# Substitutions in a helical minibinder against a DUF930 protein

The site on this DUF930 domain-containing protein from Hyphomicrobiales posed a mixed chemical problem. Aliphatic side chains lay among acidic and basic ones, across helices, strands and loops, so a binder had to cover nonpolar surface without stranding charged groups away from water.

Target sequence: MVKPRKMLSESVLDDRRSVGVRKALSELAPAERVEQLCNLEAMAQVAEWNGDLRPDRIIAYAMAVTHFNGTSFTAEGAALHSREDWYKLQFKCDLTPNRQKVVAFEFQVGEAIPREDWQEFSLPDEGEPSD

Starting binder, 81 residues: VNLNDLFDMIAKSWLDPEFLKTEKFYFEKIRELREKAKKGENPEELKKLAEKYVEEYHKLWREFLEKKKPKFKKLRKEFRR

Predicted complex (target, then binder):
Amino acid sequence: MVKPRKMLSESVLDDRRSVGVRKALSELAPAERVEQLCNLEAMAQVAEWNGDLRPDRIIAYAMAVTHFNGTSFTAEGAALHSREDWYKLQFKCDLTPNRQKVVAFEFQVGEAIPREDWQEFSLPDEGEPSD
Amino acid sequence: VNLNDLFDMIAKSWLDPEFLKTEKFYFEKIRELREKAKKGENPEELKKLAEKYVEEYHKLWREFLEKKKPKFKKLRKEFRR
Repeated sequence: MVKPRKMLSESVLDDRRSVGVRKALSELAPAERVEQLCNLEAMAQVAEWNGDLRPDRIIAYAMAVTHFNGTSFTAEGAALHSREDWYKLQFKCDLTPNRQKVVAFEFQVGEAIPREDWQEFSLPDEGEPSD
Repeated sequence: VNLNDLFDMIAKSWLDPEFLKTEKFYFEKIRELREKAKKGENPEELKKLAEKYVEEYHKLWREFLEKKKPKFKKLRKEFRR
């Protein structure tokens, strides 16, 4: 597991270009907001960790159910989308008591999921937009 | 982190609460069907039904992304300001 010392999601959310992200998060039910905030932290951390990856989507429950205990959200079977591939991902996300900020994070990016397995995990083949 | 490297993540964050709820429903339903198939409860019928739900989810996902295309183009221009 990679254990970064610096959390990234707050600075990403505070940027003026993230007004849409802040609005989308504010409209979610509390459990969904925690999940999506943790997904945001994971995507930012993976991008910082490996410059060849351009994370744009996580399905936290793709390969295993997630767990939320107290202020700790754990995804042991997540799938991460980057460019044209889905990667195995696991992460643990610890939040403040009011659940508004990530305070600790650890993750591991696994192998690309073979395309023949995408159906088994319901992973969409999105293709890139023409523009 | 460089926000230009996170553009696609930021742009796709326009996914709305109803679509996220629908997505979770499909993943949960498909998992239930596949677990029942492993237990031998009409396994071929349940596998075919799970595959039908996957196809429905992928269709809904593609339709959602197509609705968002104009917003993605607008955000790309504004993101570089």

All structures and binding effects described here came from computation, not experiment. Substitutions always refer to the binder.

## 1. Leu15Met + Phe27Asp

Leu15Met + Phe27Asp was predicted to worsen binding greatly relative to the starting design. Binder Phe27 had rested against target Ile59, Tyr61, Ala62 and Ser122, while binder Leu15 only grazed the target. The variant could not be placed reliably, plausibly because a carboxylate suited that largely nonpolar patch poorly.

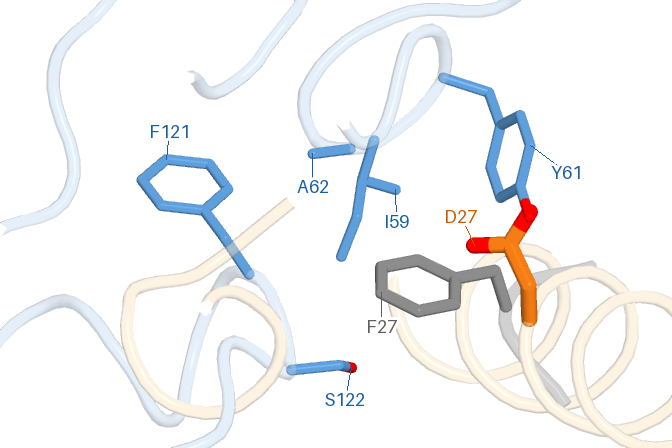
Phe27Asp, overlaid on the earlier pose, with the old side chain gray, the new one orange, and target residues including Ile59, Tyr61 and Ala62 blue. Throughout, dashed lines are the polar contacts of just the one model drawn; the description keeps to bonds found in a majority of the models.

## 2. Lys24Met + Arg31Val + Arg34Met

Bearing Lys24Met + Arg31Val + Arg34Met, the binder was expected to bind far less strongly. Its Lys24 had formed salt bridges with target Glu32 and Glu35, and the two arginines had hydrogen-bonded to the target backbone at Tyr61, Gln119 and Glu120. Nonpolar side chains could supply neither interaction, and no dependable binding arrangement emerged.

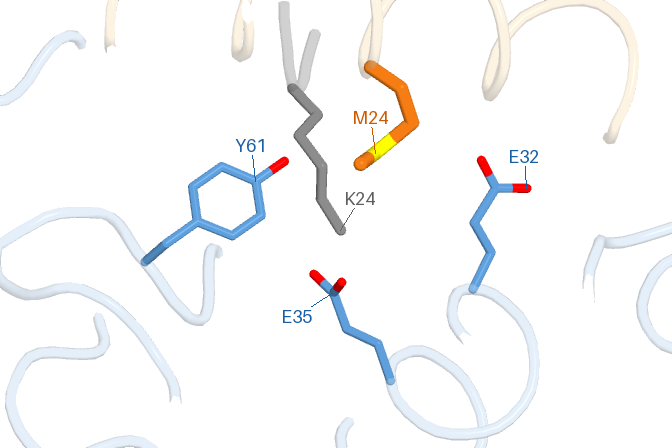
Lys24Met beside target Glu32, Glu35 and Tyr61.

## 3. Ser13His + Lys24Arg

With Ser13His + Lys24Arg, predicted affinity rose, and both substitutions were carried forward. Binder Arg24 kept the salt bridges to target Glu32 and Glu35 and added a backbone hydrogen bond with target Tyr61. Binder Ser13 had touched target Val21, whereas histidine found no steady partner. The pose also shifted, and neither substitution could be credited alone.

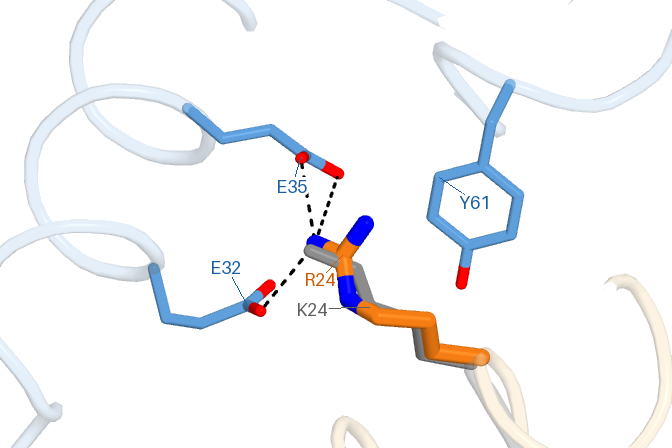
Lys24Arg beside target Glu32, Glu35 and Tyr61.

## 4. Trp14Leu + Phe27Tyr + Lys68Asn

In mutant Trp14Leu + Phe27Tyr + Lys68Asn, modelled binding was diminished. As the pose moved, binder position 14 exchanged target Arg57 for Val21 and Gln36, while position 68 remained without a steady contact. The tyrosine added hydrogen bonds to the target backbone at Phe121 and Ser122, so losing the large indole may have outweighed a local gain.

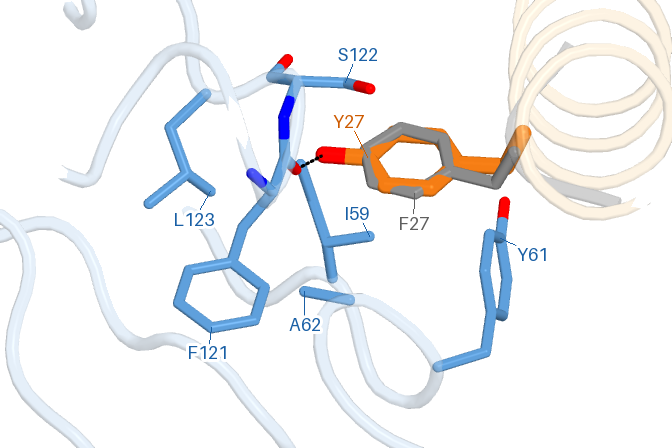
Phe27Tyr among target Ile59, Tyr61, Phe121 and Ser122.

## 5. Asp5Gln + Leu20Gln

The Asp5Gln + Leu20Gln variant was set against the best design so far, and its computed binding was inferior. Binder Gln5 gained a hydrogen bond to the backbone of target Ala47. Binder position 20 traded packing against target Leu28, Glu32 and Gln36 for a hydrogen bond to Gln36, which may not have repaid the lost nonpolar burial.

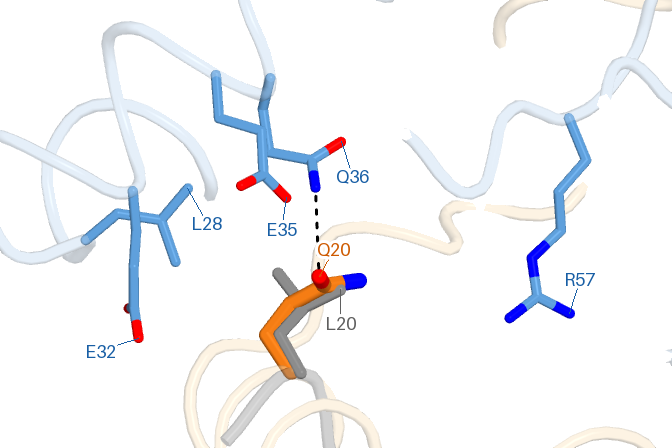
Leu20Gln near target Leu28, Glu32 and Gln36.

## 6. Leu15Glu + Phe27Tyr

Leu15Glu + Phe27Tyr was predicted to weaken binding sharply. The tyrosine again bonded to the target backbone. In the best design so far, binder Leu15 lay against target Ala24, Leu25 and Gln36, but glutamate met only target Gly20 in a shifted pose. A charge was probably unwelcome on that aliphatic surface.

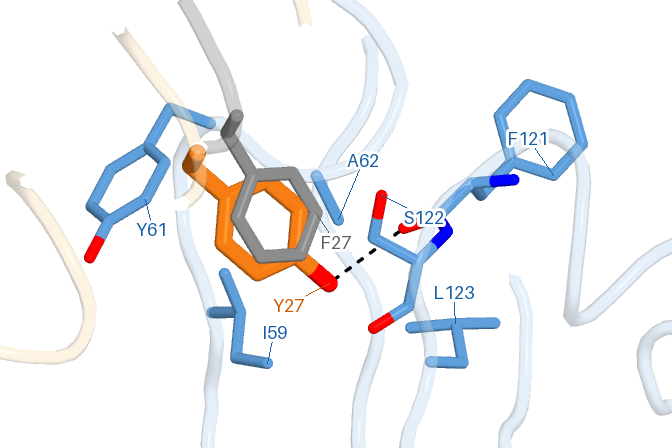
Phe27Tyr with target Tyr61, Phe121 and Ser122.

## 7. Glu23Ile + Arg76Met + Arg80Glu

Bearing Glu23Ile + Arg76Met + Arg80Glu, the binder was modelled as binding much less strongly. Isoleucine forfeited a salt bridge to target Arg57 and a hydrogen bond to target Tyr61, and the replaced arginines had both paired with target Glu126. A new bridge from binder Glu80 to target Arg83 apparently did not compensate.

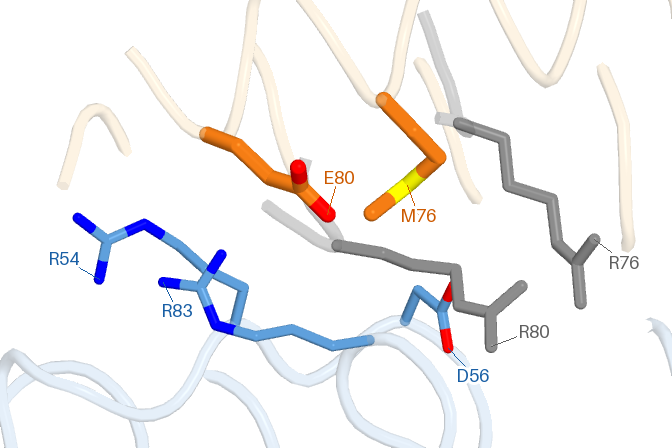
Arg80Glu and Arg76Met near target Arg54, Asp56 and Arg83, with the old binder overlaid on the new pose.

## 8. Asp5Gln + Pro17Ile + Phe27Tyr

With Asp5Gln + Pro17Ile + Phe27Tyr, computed affinity rose, making this the best design so far. Binder Pro17 had touched only target Leu28, whereas isoleucine also reached Ala24, Leu25 and Gln36. Binder Tyr27 bonded to the backbone of target Phe121 and Ser122, and binder Gln5 merely brushed target Arg54. Because those two substitutions had also appeared in poorer variants, the broader isoleucine packing was an attractive explanation, although it was not isolated and the pose shifted.

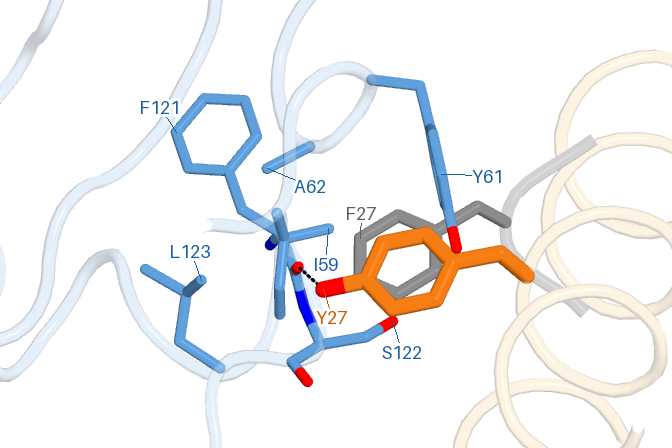
Phe27Tyr against target Ile59, Tyr61, Phe121 and Ser122.

## 9. Trp14Lys + Trp61Tyr + Arg62Asp

In mutant Trp14Lys + Trp61Tyr + Arg62Asp, predicted binding was reduced. Binder Lys14 preserved the contacts with target Gly20 and Val21, but binder position 61 lost target Pro124 and position 62 lost target Glu126. A smaller ring and an added negative charge near an acidic loop could both have contributed.

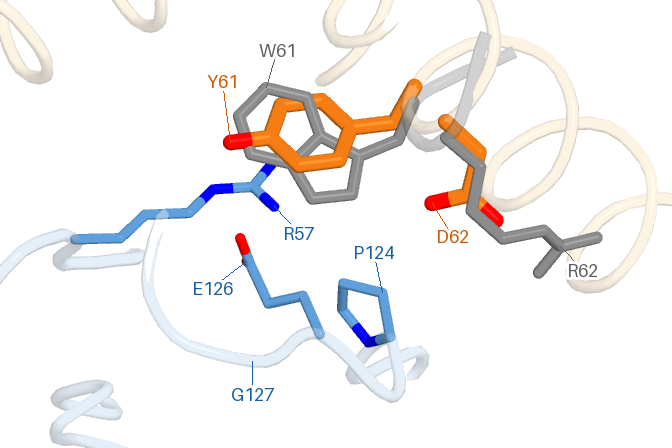
Trp61Tyr and Arg62Asp near target Arg57, Pro124 and Glu126.

## 10. His58Val + Phe79Gln

Compared with the best design so far, the His58Val + Phe79Gln variant was far inferior in modelled binding. Valine still touched target Pro124 but lost Leu123 and the hydrogen bond to the Ser122 backbone. Binder Gln79 retained the contacts with target Arg17, making position 58 the more visible, though unproven, source of the loss.

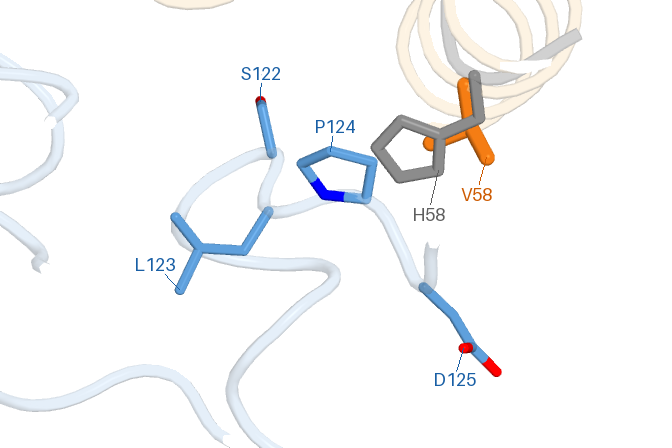
His58Val beside target Ser122, Leu123 and Pro124.

## 11. Leu3Lys + Tyr57Trp

Leu3Lys + Tyr57Trp was expected to worsen binding. Lysine brought a positive charge close to target Arg17, which leucine had only skimmed. Tryptophan reached target Pro124 but gave up the hydrogen bond from binder Tyr57 to target Arg57. Repulsion and the missing hydroxyl were both plausible causes.

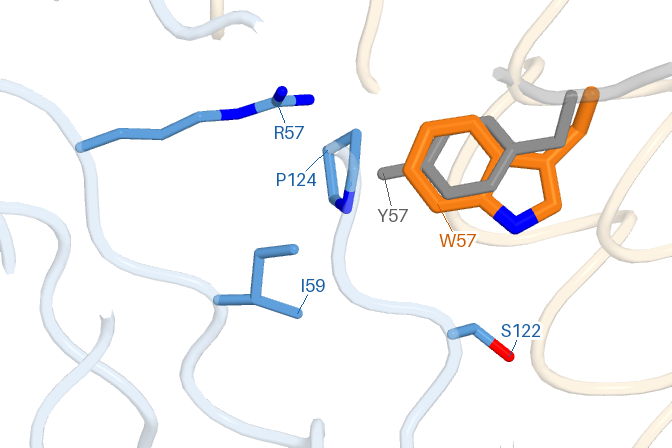
Tyr57Trp near target Arg57, Ser122 and Pro124.

## 12. Leu6Phe + Phe7Gly + Arg24Val

Carrying Leu6Phe + Phe7Gly + Arg24Val, the binder was predicted to bind less strongly. Its Phe6 added contact with target Glu48, but glycine abandoned target Val12, Asp15 and Arg17, and valine lost the salt bridges to target Glu32 and Glu35. Glycine may also have loosened the binder's first helix.

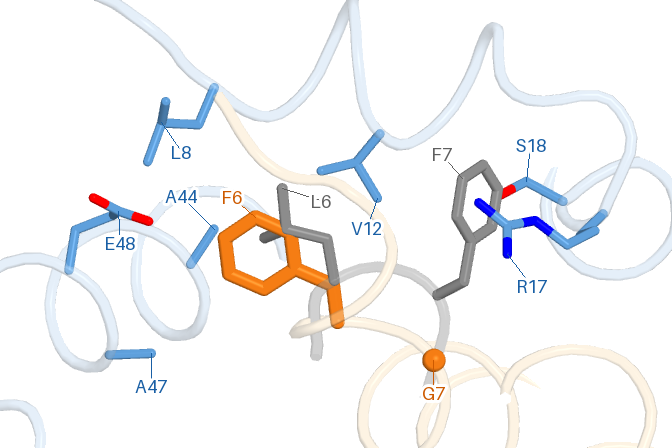
Leu6Phe and Phe7Gly near target Val12, Arg17, Ala44 and Glu48.

## 13. Trp14Val + Asp16His + Arg24Phe

With Trp14Val + Asp16His + Arg24Phe, modelled affinity fell steeply. Binder His16 gained a hydrogen bond to the backbone of target Asp56, while position 14 lost target Gly20. Binder Phe24 still leaned on target Tyr61 but could not pair with Glu32 and Glu35, suggesting that bulk could not replace charge.

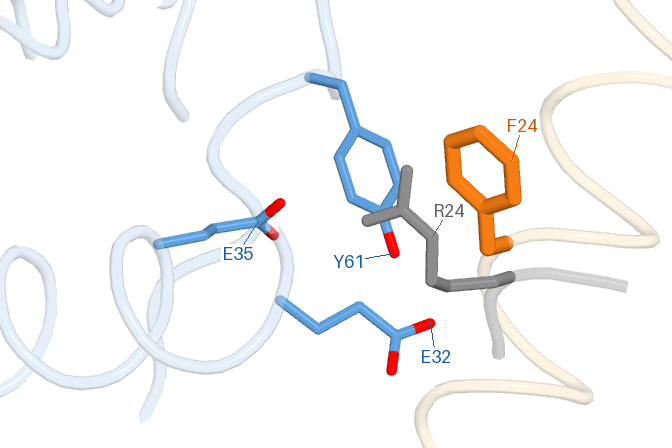
Arg24Phe beside target Glu32, Glu35 and Tyr61.

## 14. His58Tyr + Phe79Arg

In mutant His58Tyr + Phe79Arg, computed binding was greatly diminished. Tyrosine stayed against the same target loop, but the backbone hydrogen bond moved from Ser122 to Leu123. Binder position 79 lost its hold on target Arg17, possibly through repulsion between the two arginines.

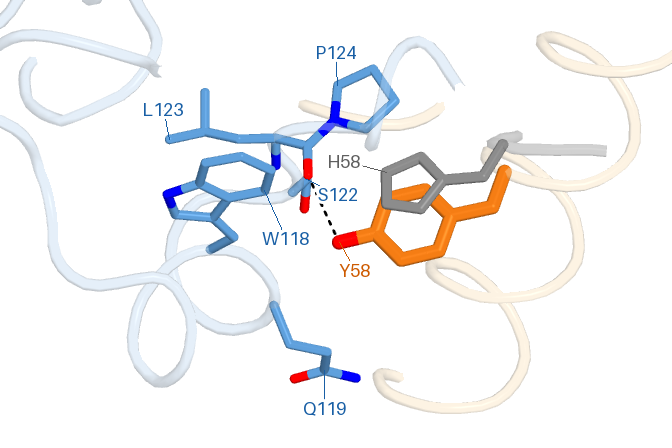
His58Tyr against target Ser122, Leu123 and Pro124.

## 15. Arg24Tyr + Phe79Glu

Set against the best design so far, the Arg24Tyr + Phe79Glu variant showed much poorer predicted binding. Tyrosine offered packing and a hydrogen bond to target Glu35, probably a weak replacement for the salt bridges. Binder Glu79 scarcely reached target Arg17 despite its complementary charge, hinting that the ring's packing had been more useful.

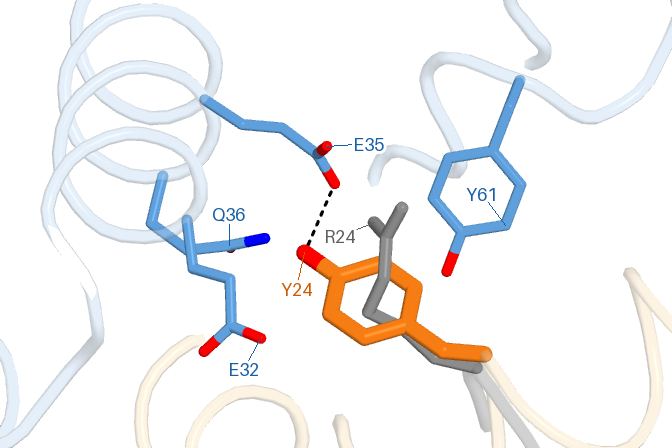
Arg24Tyr among target Glu32, Glu35, Gln36 and Tyr61.

## 16. Val54Asn + Phe79Leu

Val54Asn + Phe79Leu was computed to weaken binding. Asparagine replaced packing against target Gln119 and Ser122 with a hydrogen bond to Ser122, while leucine maintained the contacts with target Arg17. These modest local changes did not clearly explain the result.

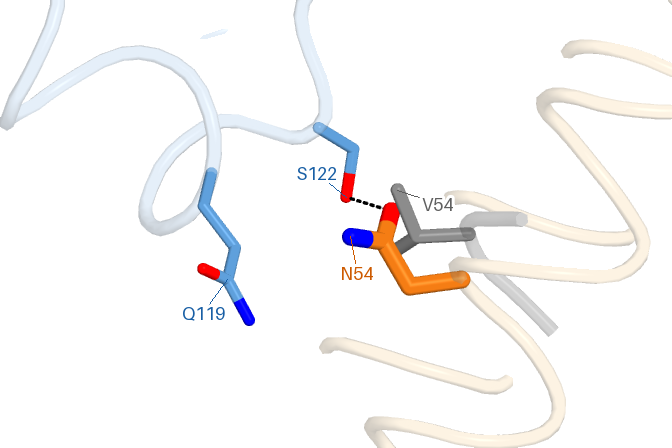
Val54Asn beside target Gln119 and Ser122.

## 17. Met9Gln + Phe19Val + Arg24Met

Bearing Met9Gln + Phe19Val + Arg24Met, the binder was expected to bind far more weakly. In a shifted pose, its position 9 left target Met43 and Ala44 for Arg54, and position 24 again lost its salt bridges. Binder Phe19 had made little contact, so the other two substitutions were the likelier causes.

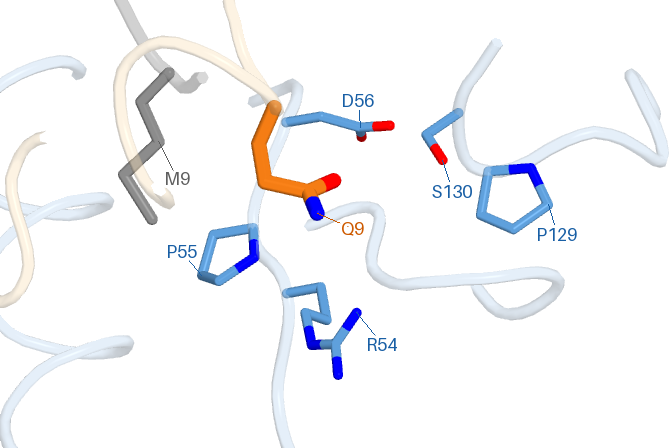
Met9Gln near target Arg54, Pro55 and Asp56, with the old binder overlaid on the new pose.

## 18. Val1Met + Lys12Phe + Tyr27Phe

With Val1Met + Lys12Phe + Tyr27Phe, predicted affinity fell. Binder position 1 lost its packing against target Ala47 and Glu48. The phenylalanines removed hydrogen bonds to the target backbone, at Asp56 and Gly127 for position 12 and at Phe121 and Ser122 for position 27. This was consistent with a useful tyrosine hydroxyl but did not isolate it.

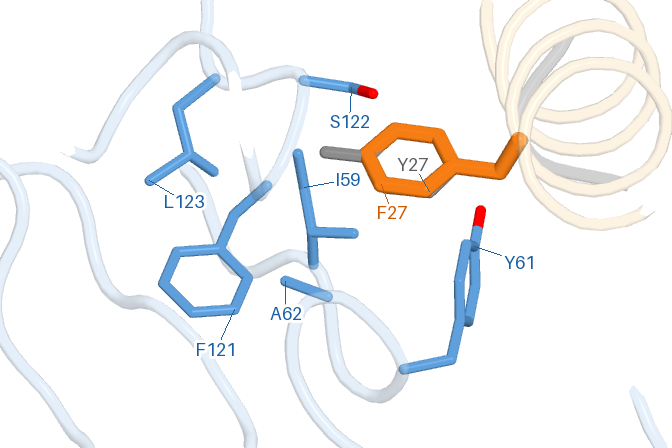
Tyr27Phe among target Ile59, Tyr61, Phe121 and Ser122.

## The final design and the target's preferences

The best design overall came from trial 8 and carried Asp5Gln + Ser13His + Pro17Ile + Lys24Arg + Phe27Tyr. Its predicted binding was far better than that of the starting design, and its interface was modelled with confidence.

Final sequence: VNLNQLFDMIAKHWLDIEFLKTERFYYEKIRELREKAKKGENPEELKKLAEKYVEEYHKLWREFLEKKKPKFKKLRKEFRR

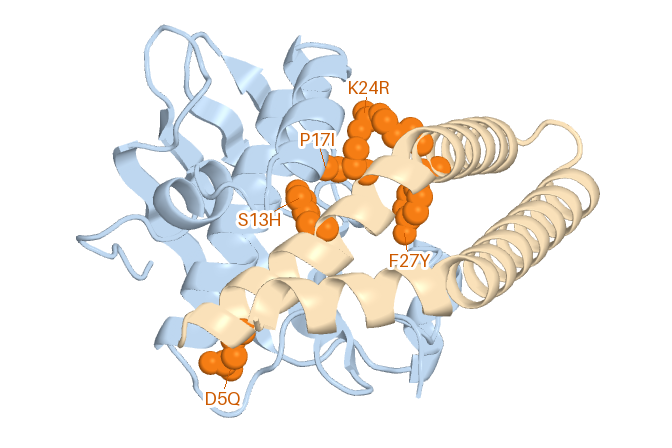
The final complex, with the target pale blue, the binder pale orange and the side chains that differ from the start as orange spheres.

Since substitutions always came in groups, preferences at single positions remained inferences. On the binder's first helix, the predictions favored nonpolar side chains at positions 7, 9, 17 and 20 against the target's helical face. They also favored complementary charges, with binder Glu23 facing target Arg57 and binder Arg24 facing target Glu32 and Glu35. Position 27 suited an aromatic ring, with tyrosine also able to bond to the target backbone.

On the second helix, the predictions favored keeping binder Tyr57, His58 and Trp61, which combined ring packing with hydrogen bonding around target Arg57 and the loop from Ser122 to Glu126, along with binder Phe79 against target Arg17. They argued against acids on nonpolar patches, neutral residues at position 24, positive charges near target Arg17, and exchanging established packing for a lone hydrogen bond.